The starting design is a nanobody (VHH) directed at an HTH hxlR-type domain-containing protein from Bacteroidota. It has no well-defined position on that target, so none of its residues can be assigned a dependable contact. All structures and changes in binding described here are predictions, not measurements.

The target's sequence: MKNDLTNGLGTKHPCAQNACAEGVTGIRDALYVLNGKWKLPLIFALTEGPARFKDIQRTVGDITAKVLSKELKDLELNEFVIRTVLPTTPVTVSYELTPYSLSLHKVIKELKDWGIQHRQRIIASRKVNNKLESK

The starting nanobody's sequence: EVQLLESGGGLVQPGGSLRLSCAASGFTFSGFMMSWVRQAPGKGPEWVSAISFDGRVTDYADSVKGRFTISRDNSKNTLYLQMNSLRAEDTAVYYCAKPRLEDGFLGFYRGQGTLVTVSS

Backbone model:
Amino acid sequence: MKNDLTNGLGTKHPCAQNACAEGVTGIRDALYVLNGKWKLPLIFALTEGPARFKDIQRTVGDITAKVLSKELKDLELNEFVIRTVLPTTPVTVSYELTPYSLSLHKVIKELKDWGIQHRQRIIASRKVNNKLESK
Amino acid sequence: EVQLLESGGGLVQPGGSLRLSCAASGFTFSGFMMSWVRQAPGKGPEWVSAISFDGRVTDYADSVKGRFTISRDNSKNTLYLQMNSLRAEDTAVYYCAKPRLEDGFLGFYRGQGTLVTVSS
């Protein structure tokens, strides 16, 4: 009975009708990149090319060094950012997007498009409700 | 102004090879990660490969791993895609692409493309 969930790799039981552990985990992992105030702004700040820590901090604004360090480390662990130590005097540390990070393009675009349509739907619904509700 | 000019497409038999080139101008080429994107007839764009600014890190879509090789020559402002063991499903217009912010989100500048047709 429970073998069906453990055999999600075998595709015998669809997860589409119910949230299965693999599907929920996949969605949670994807949303991890979007979680919090800083991860998307950091990715966008690095879109124009490599940058040093202080330059990133200035571009993003209102982020502490402690938070920036943690967020950049999280992005590095998820393979969206490469940290490079350059052999300069003094030593220079540079951050840049990985080639893998470009896979986010389609995901971000689809989320943006859906969010815009959803907001327009909700705005239109509120206008209709306001007209139907007399004061 | 960013300009990207793709070349090297053509008609090739299955199992054949082609090498695409992209001449870049209007920006400091050696400062940017570059990418190849393709679009088959009637389909949406598909990311193919990308390469870091210095050429040291590459990545590929699963559909092309082991068959395609991305490279760059920063002294010539040129991006390359070596395509081996071509298949009919590789038929597409191939675009050289530079990452950019697009409407506040990750997007690409791209050229006009070069057509690759894989047919017997």

Residues are numbered sequentially along each chain, with no antibody numbering scheme. Each trial makes one or more replacements in the incumbent, the best design so far, and is judged against it.

The first trial changes the binder's Leu101 to Tyr in CDR3, the third of its binding loops. The leucine has no known partner, and tyrosine brings a larger, aromatic side chain tipped with a hydroxyl. The replacement is predicted to be harmful. The variant cannot be placed reliably either, so contacts offer no explanation, and the start remains the incumbent.

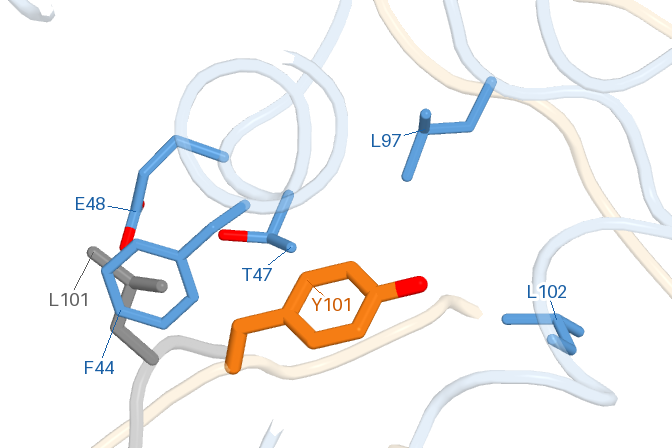
Leu101 to Tyr, with the old side chain in gray, the new one in orange, and target residues Phe44, Thr47, Glu48, Leu97 and Leu102 in blue. Here and below, any dashes link polar atoms that lie close in one sampled model; the text follows the consensus of the predictions, so the two can differ.

The next trial takes the same Leu101 to Ile, keeping its size and hydrophobicity while moving the branch closer to the backbone. This too is predicted to be harmful and is dropped. The binder's position stays uncertain, but two failed substitutes suggest that leucine's particular shape matters.

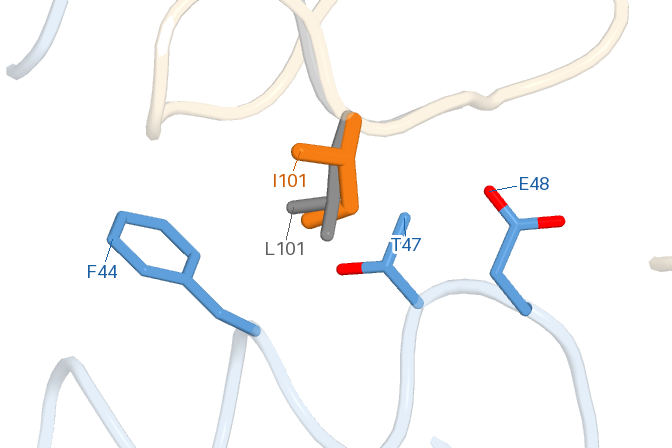
Leu101 to Ile, shown with target residues Phe44, Thr47 and Glu48.

Further along CDR3, a trial combines Phe105 to Lys with Leu106 to Tyr. Two hydrophobic residues without established contacts give way to a positive charge and a partly polar ring. The pair is predicted to be harmful. No trustworthy interface emerges, and the loss cannot be assigned to either replacement alone.

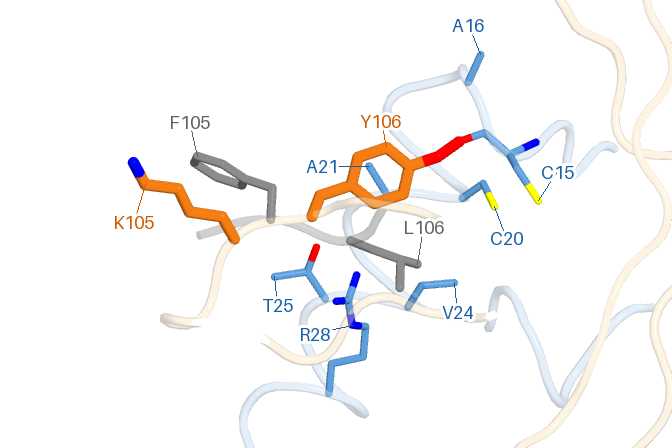
Phe105 to Lys and Leu106 to Tyr, with the old binder overlaid on the new pose near target residues including Cys20, Val24 and Arg28.

In CDR1, Gly31 to Asn adds a polar side chain where there was none, at a position with no defined partner. The prediction is that this is harmful. Glycine may permit a loop shape that asparagine disfavors, though there is no reliable complex against which to check that idea.

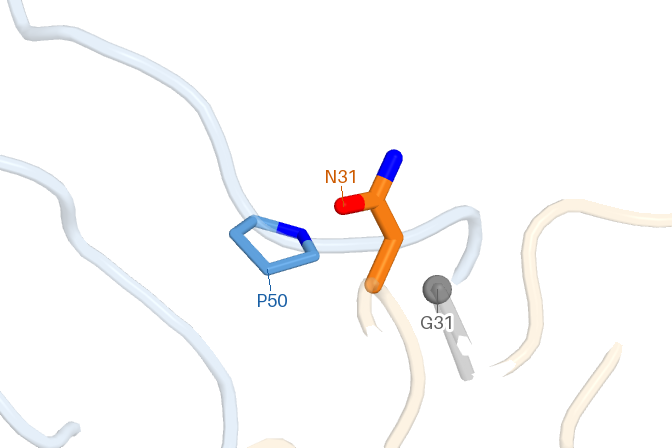
Gly31 to Asn, shown with the target's Pro50.

Also in CDR1, Met33 to Tyr exchanges a flexible hydrophobic chain, whose contacts are unknown, for a rigid ring. It is predicted to be harmful, so methionine stays. The docking is still too uncertain to show why.

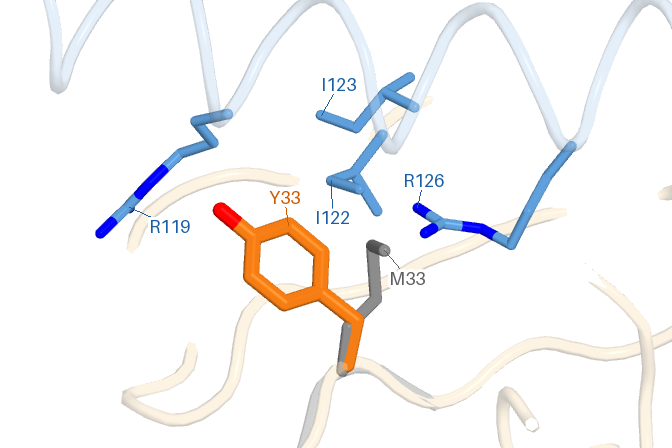
Met33 to Tyr, with the old binder overlaid on the new pose and target residues Arg119, Ile122, Ile123 and Arg126.

Back in CDR3, Arg100 to Leu comes together with Leu101 to Met, removing a positive charge and unbranching its neighbor. Neither original residue has a settled place on the target. The combination is predicted to be harmful. It yields no dependable contacts, and the two effects cannot be separated.

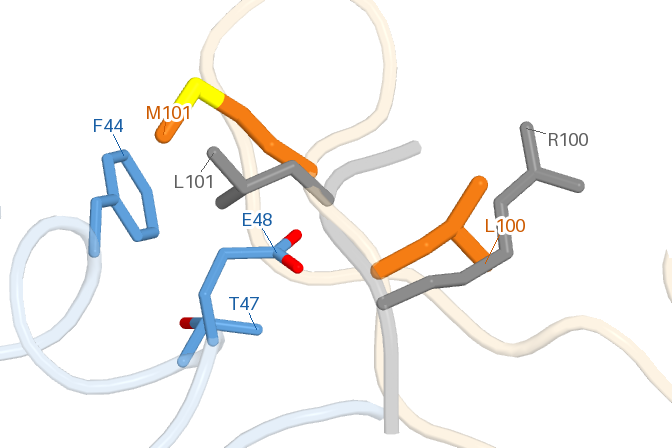
Arg100 to Leu and Leu101 to Met, shown with target residues Phe44, Thr47 and Glu48.

Another trial pairs Gly31 to Tyr in CDR1 with Phe53 to Tyr in CDR2, again at positions without known partners. One adds a whole ring and the other only a hydroxyl. Together they are predicted to be harmful, for reasons the poorly defined complex does not reveal.

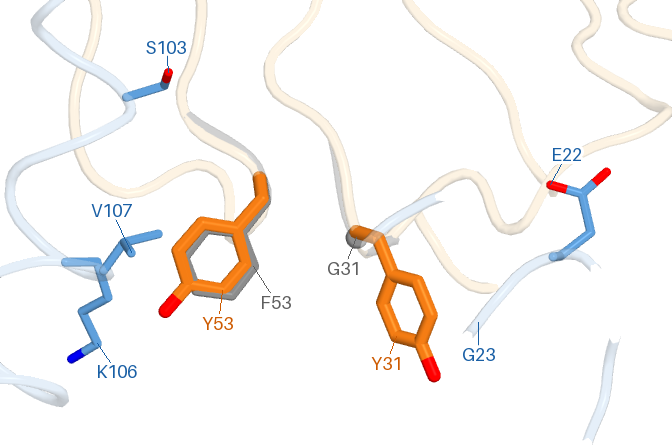
Gly31 to Tyr and Phe53 to Tyr, with the old binder overlaid on the new pose near target residues including Glu22, Ser103 and Lys106.

Phe105 to Asp puts a short, negatively charged side chain in place of a CDR3 ring whose surroundings are unresolved. The change is predicted to be harmful. Placement remains doubtful, but both variants with a charge here have fared worse, which would fit a preference for a hydrophobic residue.

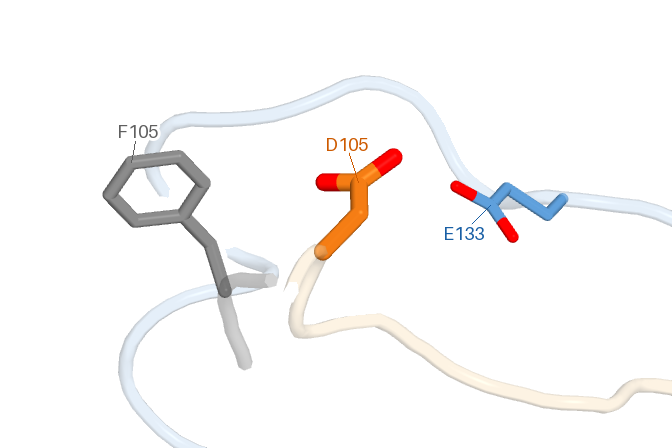
Phe105 to Asp, with the old binder overlaid on the new pose and the target's Glu133.

In CDR2, Ala50 to Val enlarges a very small side chain that has no assigned contact. This replacement is predicted to be harmful. Space may be tight here, although the variant gives no firm structure to confirm it.

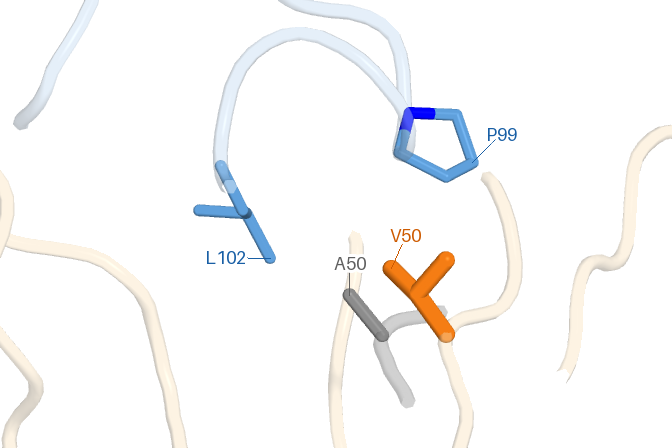
Ala50 to Val, shown with target residues Pro99 and Leu102.

Phe108 to Met trades a CDR3 ring, also without a clear partner, for a slimmer and more flexible hydrophobic chain. The predicted effect is harmful, and there are no reliable contacts to account for it. The incumbent is still the starting design.

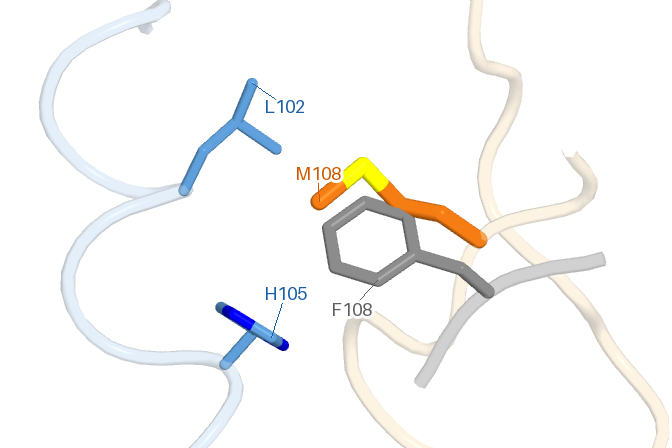
Phe108 to Met, shown with target residues Leu102 and His105.

In CDR2, Val57 to Arg exchanges a short hydrophobic residue with no established contact for a long, positively charged one. It is predicted to be very helpful, and the variant becomes the incumbent. The nanobody now has a defined position, in which Arg57 lies against the target's Ile82 and Pro99 and forms a salt bridge with its Glu96. Arginine plausibly suits this spot because its hydrocarbon stem can cover nonpolar residues while its tip reaches an acid on a target strand.

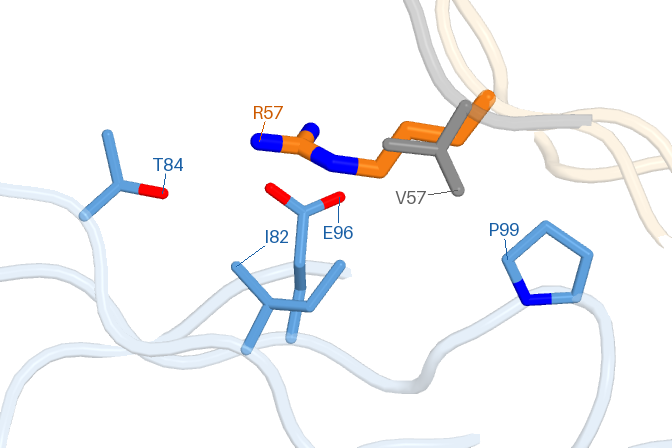
Val57 to Arg, shown with target residues Ile82, Thr84, Glu96 and Pro99.

With Arg57 carried forward, the next trial changes Gly104 to Phe in CDR3. The glycine only grazes the target's Phe44. The replacement is predicted to be harmful and is discarded. The new ring presses against the target's Phe44, His105 and Ile108, but the binder's Leu101 loses its packing against the target's Thr47 and Glu48, along with its backbone hydrogen bond to Glu48. The added bulk probably shifts the loop, giving up more than it gains.

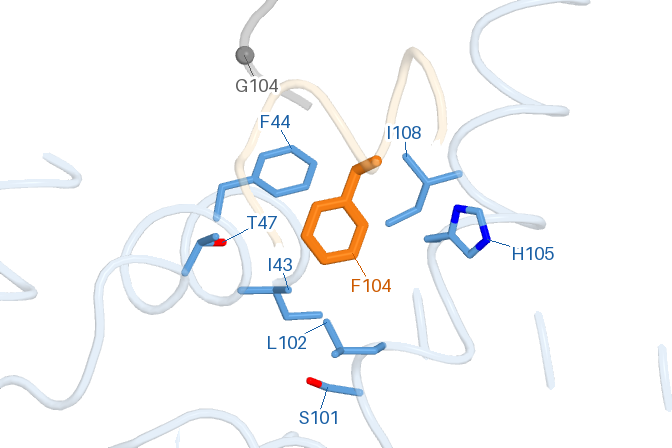
Gly104 to Phe, with the old binder overlaid on the new pose near target residues including Phe44, Thr47, His105 and Ile108.

Phe105 to Ile makes the adjacent CDR3 residue smaller and branched. In the incumbent, the phenylalanine rests on the target's Phe44 and Lys112. The change is predicted to be helpful and joins Arg57 in a new incumbent. Isoleucine keeps both partners and also reaches the target's Ile108, which suggests a better fit among these helical residues. The gain comes even though the binder's Trp47 loses contact with the target's Tyr100 and Arg57 loses its salt bridge to Glu96.

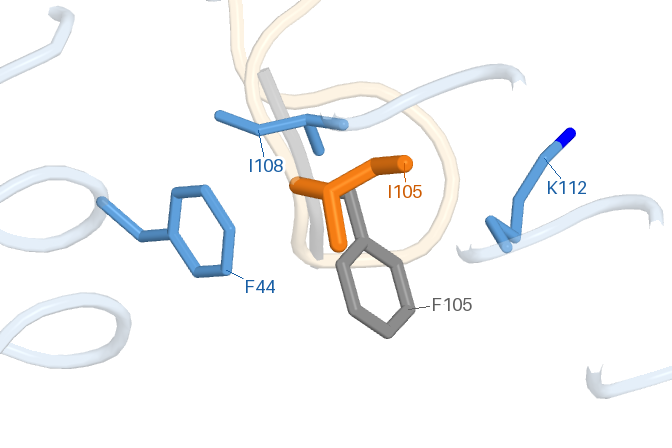
Phe105 to Ile, shown with target residues Phe44, Ile108 and Lys112.

The following trial combines Phe32 to His in CDR1 with Phe53 to Lys in CDR2. Each old ring makes only slight contact with a target acid, Phe32 with Glu48 and Phe53 with Glu96. The pair is predicted to be helpful, and both replacements pass into the incumbent. His32 still just brushes Glu48, whereas Lys53 forms a salt bridge with Glu96. Giving that acid a positive partner again is a likely reason for the gain, but neither replacement is tested alone.

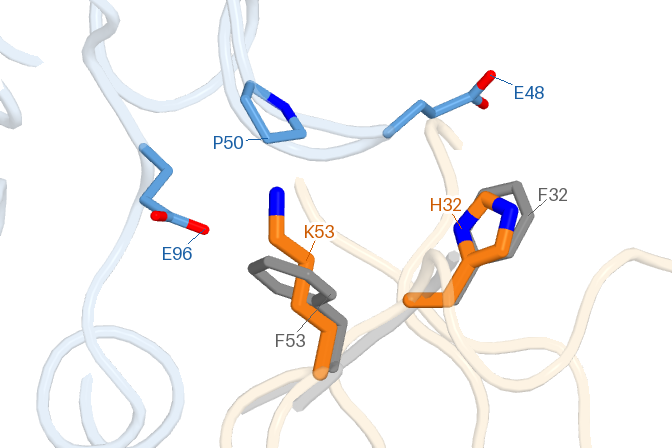
Phe32 to His and Phe53 to Lys, shown with target residues Glu48, Pro50 and Glu96.

His32 to Asn then puts a smaller polar group in place of the ring that skims the target's Glu48. This is predicted to be harmless, with essentially no change, so the incumbent keeps histidine. Asparagine touches Glu48 just as lightly, and the position seems too peripheral to distinguish between the two.

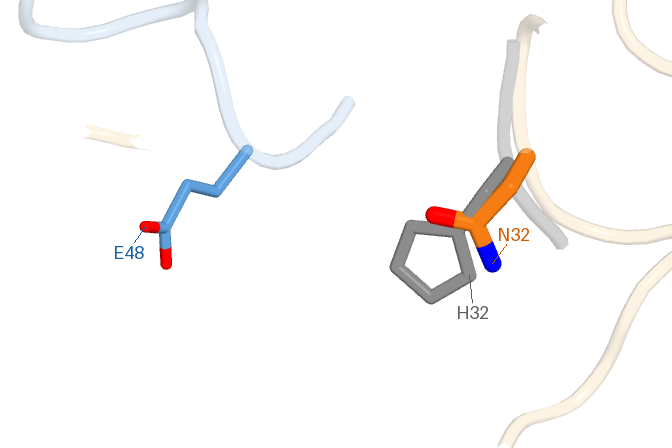
His32 to Asn, shown with the target's Glu48.

In CDR3, Gly107 to Asp adds an acid where the binder scarcely meets the target's His105. The predicted effect is harmless but brings no advantage, and glycine stays. Asp107 makes a hydrogen bond to His105, while the salt bridge from the binder's Lys53 to the target's Glu96 disappears. The gain and the loss may roughly cancel.

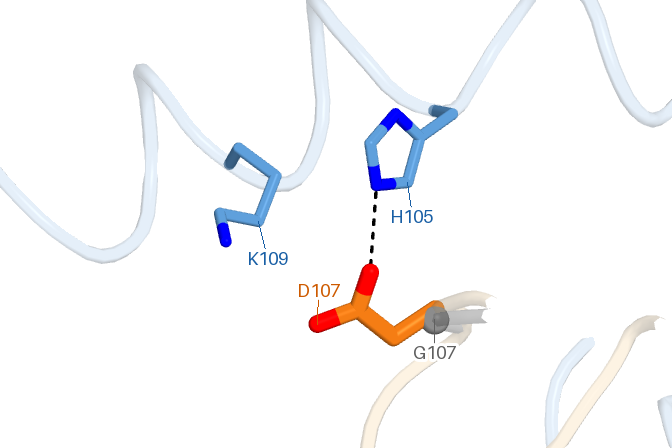
Gly107 to Asp, shown with target residues His105 and Lys109.

Leu101 to Gln gives a CDR3 side chain a polar end. In the incumbent, the leucine sits against the target's Phe44, Thr47 and Glu48 and makes a backbone hydrogen bond to Glu48. The replacement is predicted to be very harmful and is rejected. Glutamine retains those contacts and even adds a hydrogen bond to the backbone of Phe44. Elsewhere, however, the binder's Ile105 leaves Phe44 and picks up the target's Lys109, and the binder's Phe108 loses the target's Leu102. The likely costs are stripping water from an amide in nonpolar surroundings and disturbing the packing of the rest of the loop.

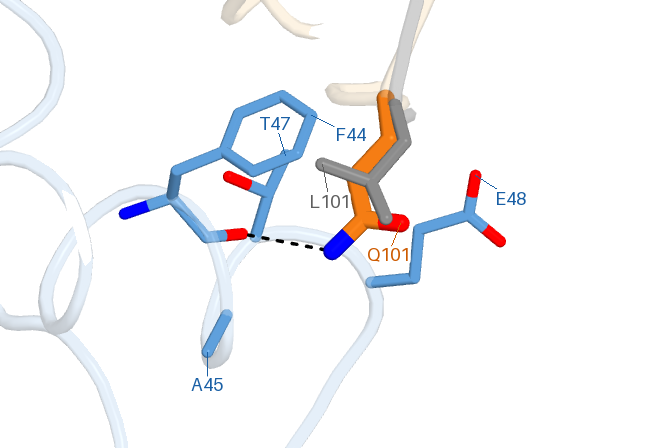
Leu101 to Gln, shown with target residues Phe44, Ala45, Thr47 and Glu48.

The best design overall carries Phe32 to His, Phe53 to Lys, Val57 to Arg and Phe105 to Ile. It is predicted to bind far better than the start, and its interface is modelled with confidence.

Its sequence: EVQLLESGGGLVQPGGSLRLSCAASGFTFSGHMMSWVRQAPGKGPEWVSAISKDGRRTDYADSVKGRFTISRDNSKNTLYLQMNSLRAEDTAVYYCAKPRLEDGILGFYRGQGTLVTVSS

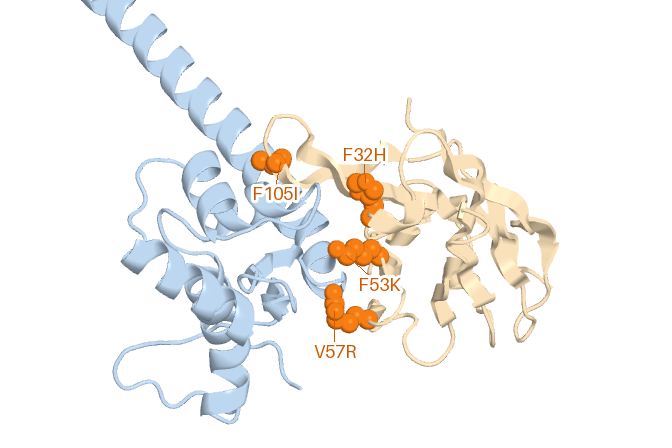
The whole final complex, with the target in pale blue, the binder in pale orange and the side chains that differ from the start as orange spheres.

For this target, the predictions favor a binder that covers the helical surface around Phe44, Thr47, Leu102, His105 and Ile108 with hydrophobic side chains. CDR3 supplies most of them. Its Leu101 meets the target's Phe44, Thr47 and Glu48, and fares better than tyrosine, isoleucine or glutamine. Its Ile105 is preferred to phenylalanine against the target's Phe44, Ile108 and Lys112. Its Leu106 spans the whole patch, and its Phe108 covers the target's Leu102 and His105.

The target's Leu102 is also enclosed by the binder's Met33, Ala50, Pro99 and framework Trp47, while the binder's Asp59 lies against the target's Pro99 and Tyr100. The predictions favor keeping a flexible methionine at binder position 33, a small alanine at 50 and an aromatic ring at 108, although the alternatives were tried only in a design with no settled position.

Beside this patch, the target's Glu96 appears to favor a long, positively charged partner from CDR2. In the best design Lys53 supplies the salt bridge, and Arg57, the source of the one large predicted gain, covers the target's Ile82 and Pro99. Binder position 32 accepts histidine or asparagine about equally, as position 107 does glycine or aspartate. The predictions argue against a polar side chain at binder position 101, a charge at 105, and replacing the glycines at 31 and 104 with larger residues. They give no reward here for an extra hydrogen bond or ring contact that comes at the expense of the existing CDR3 packing.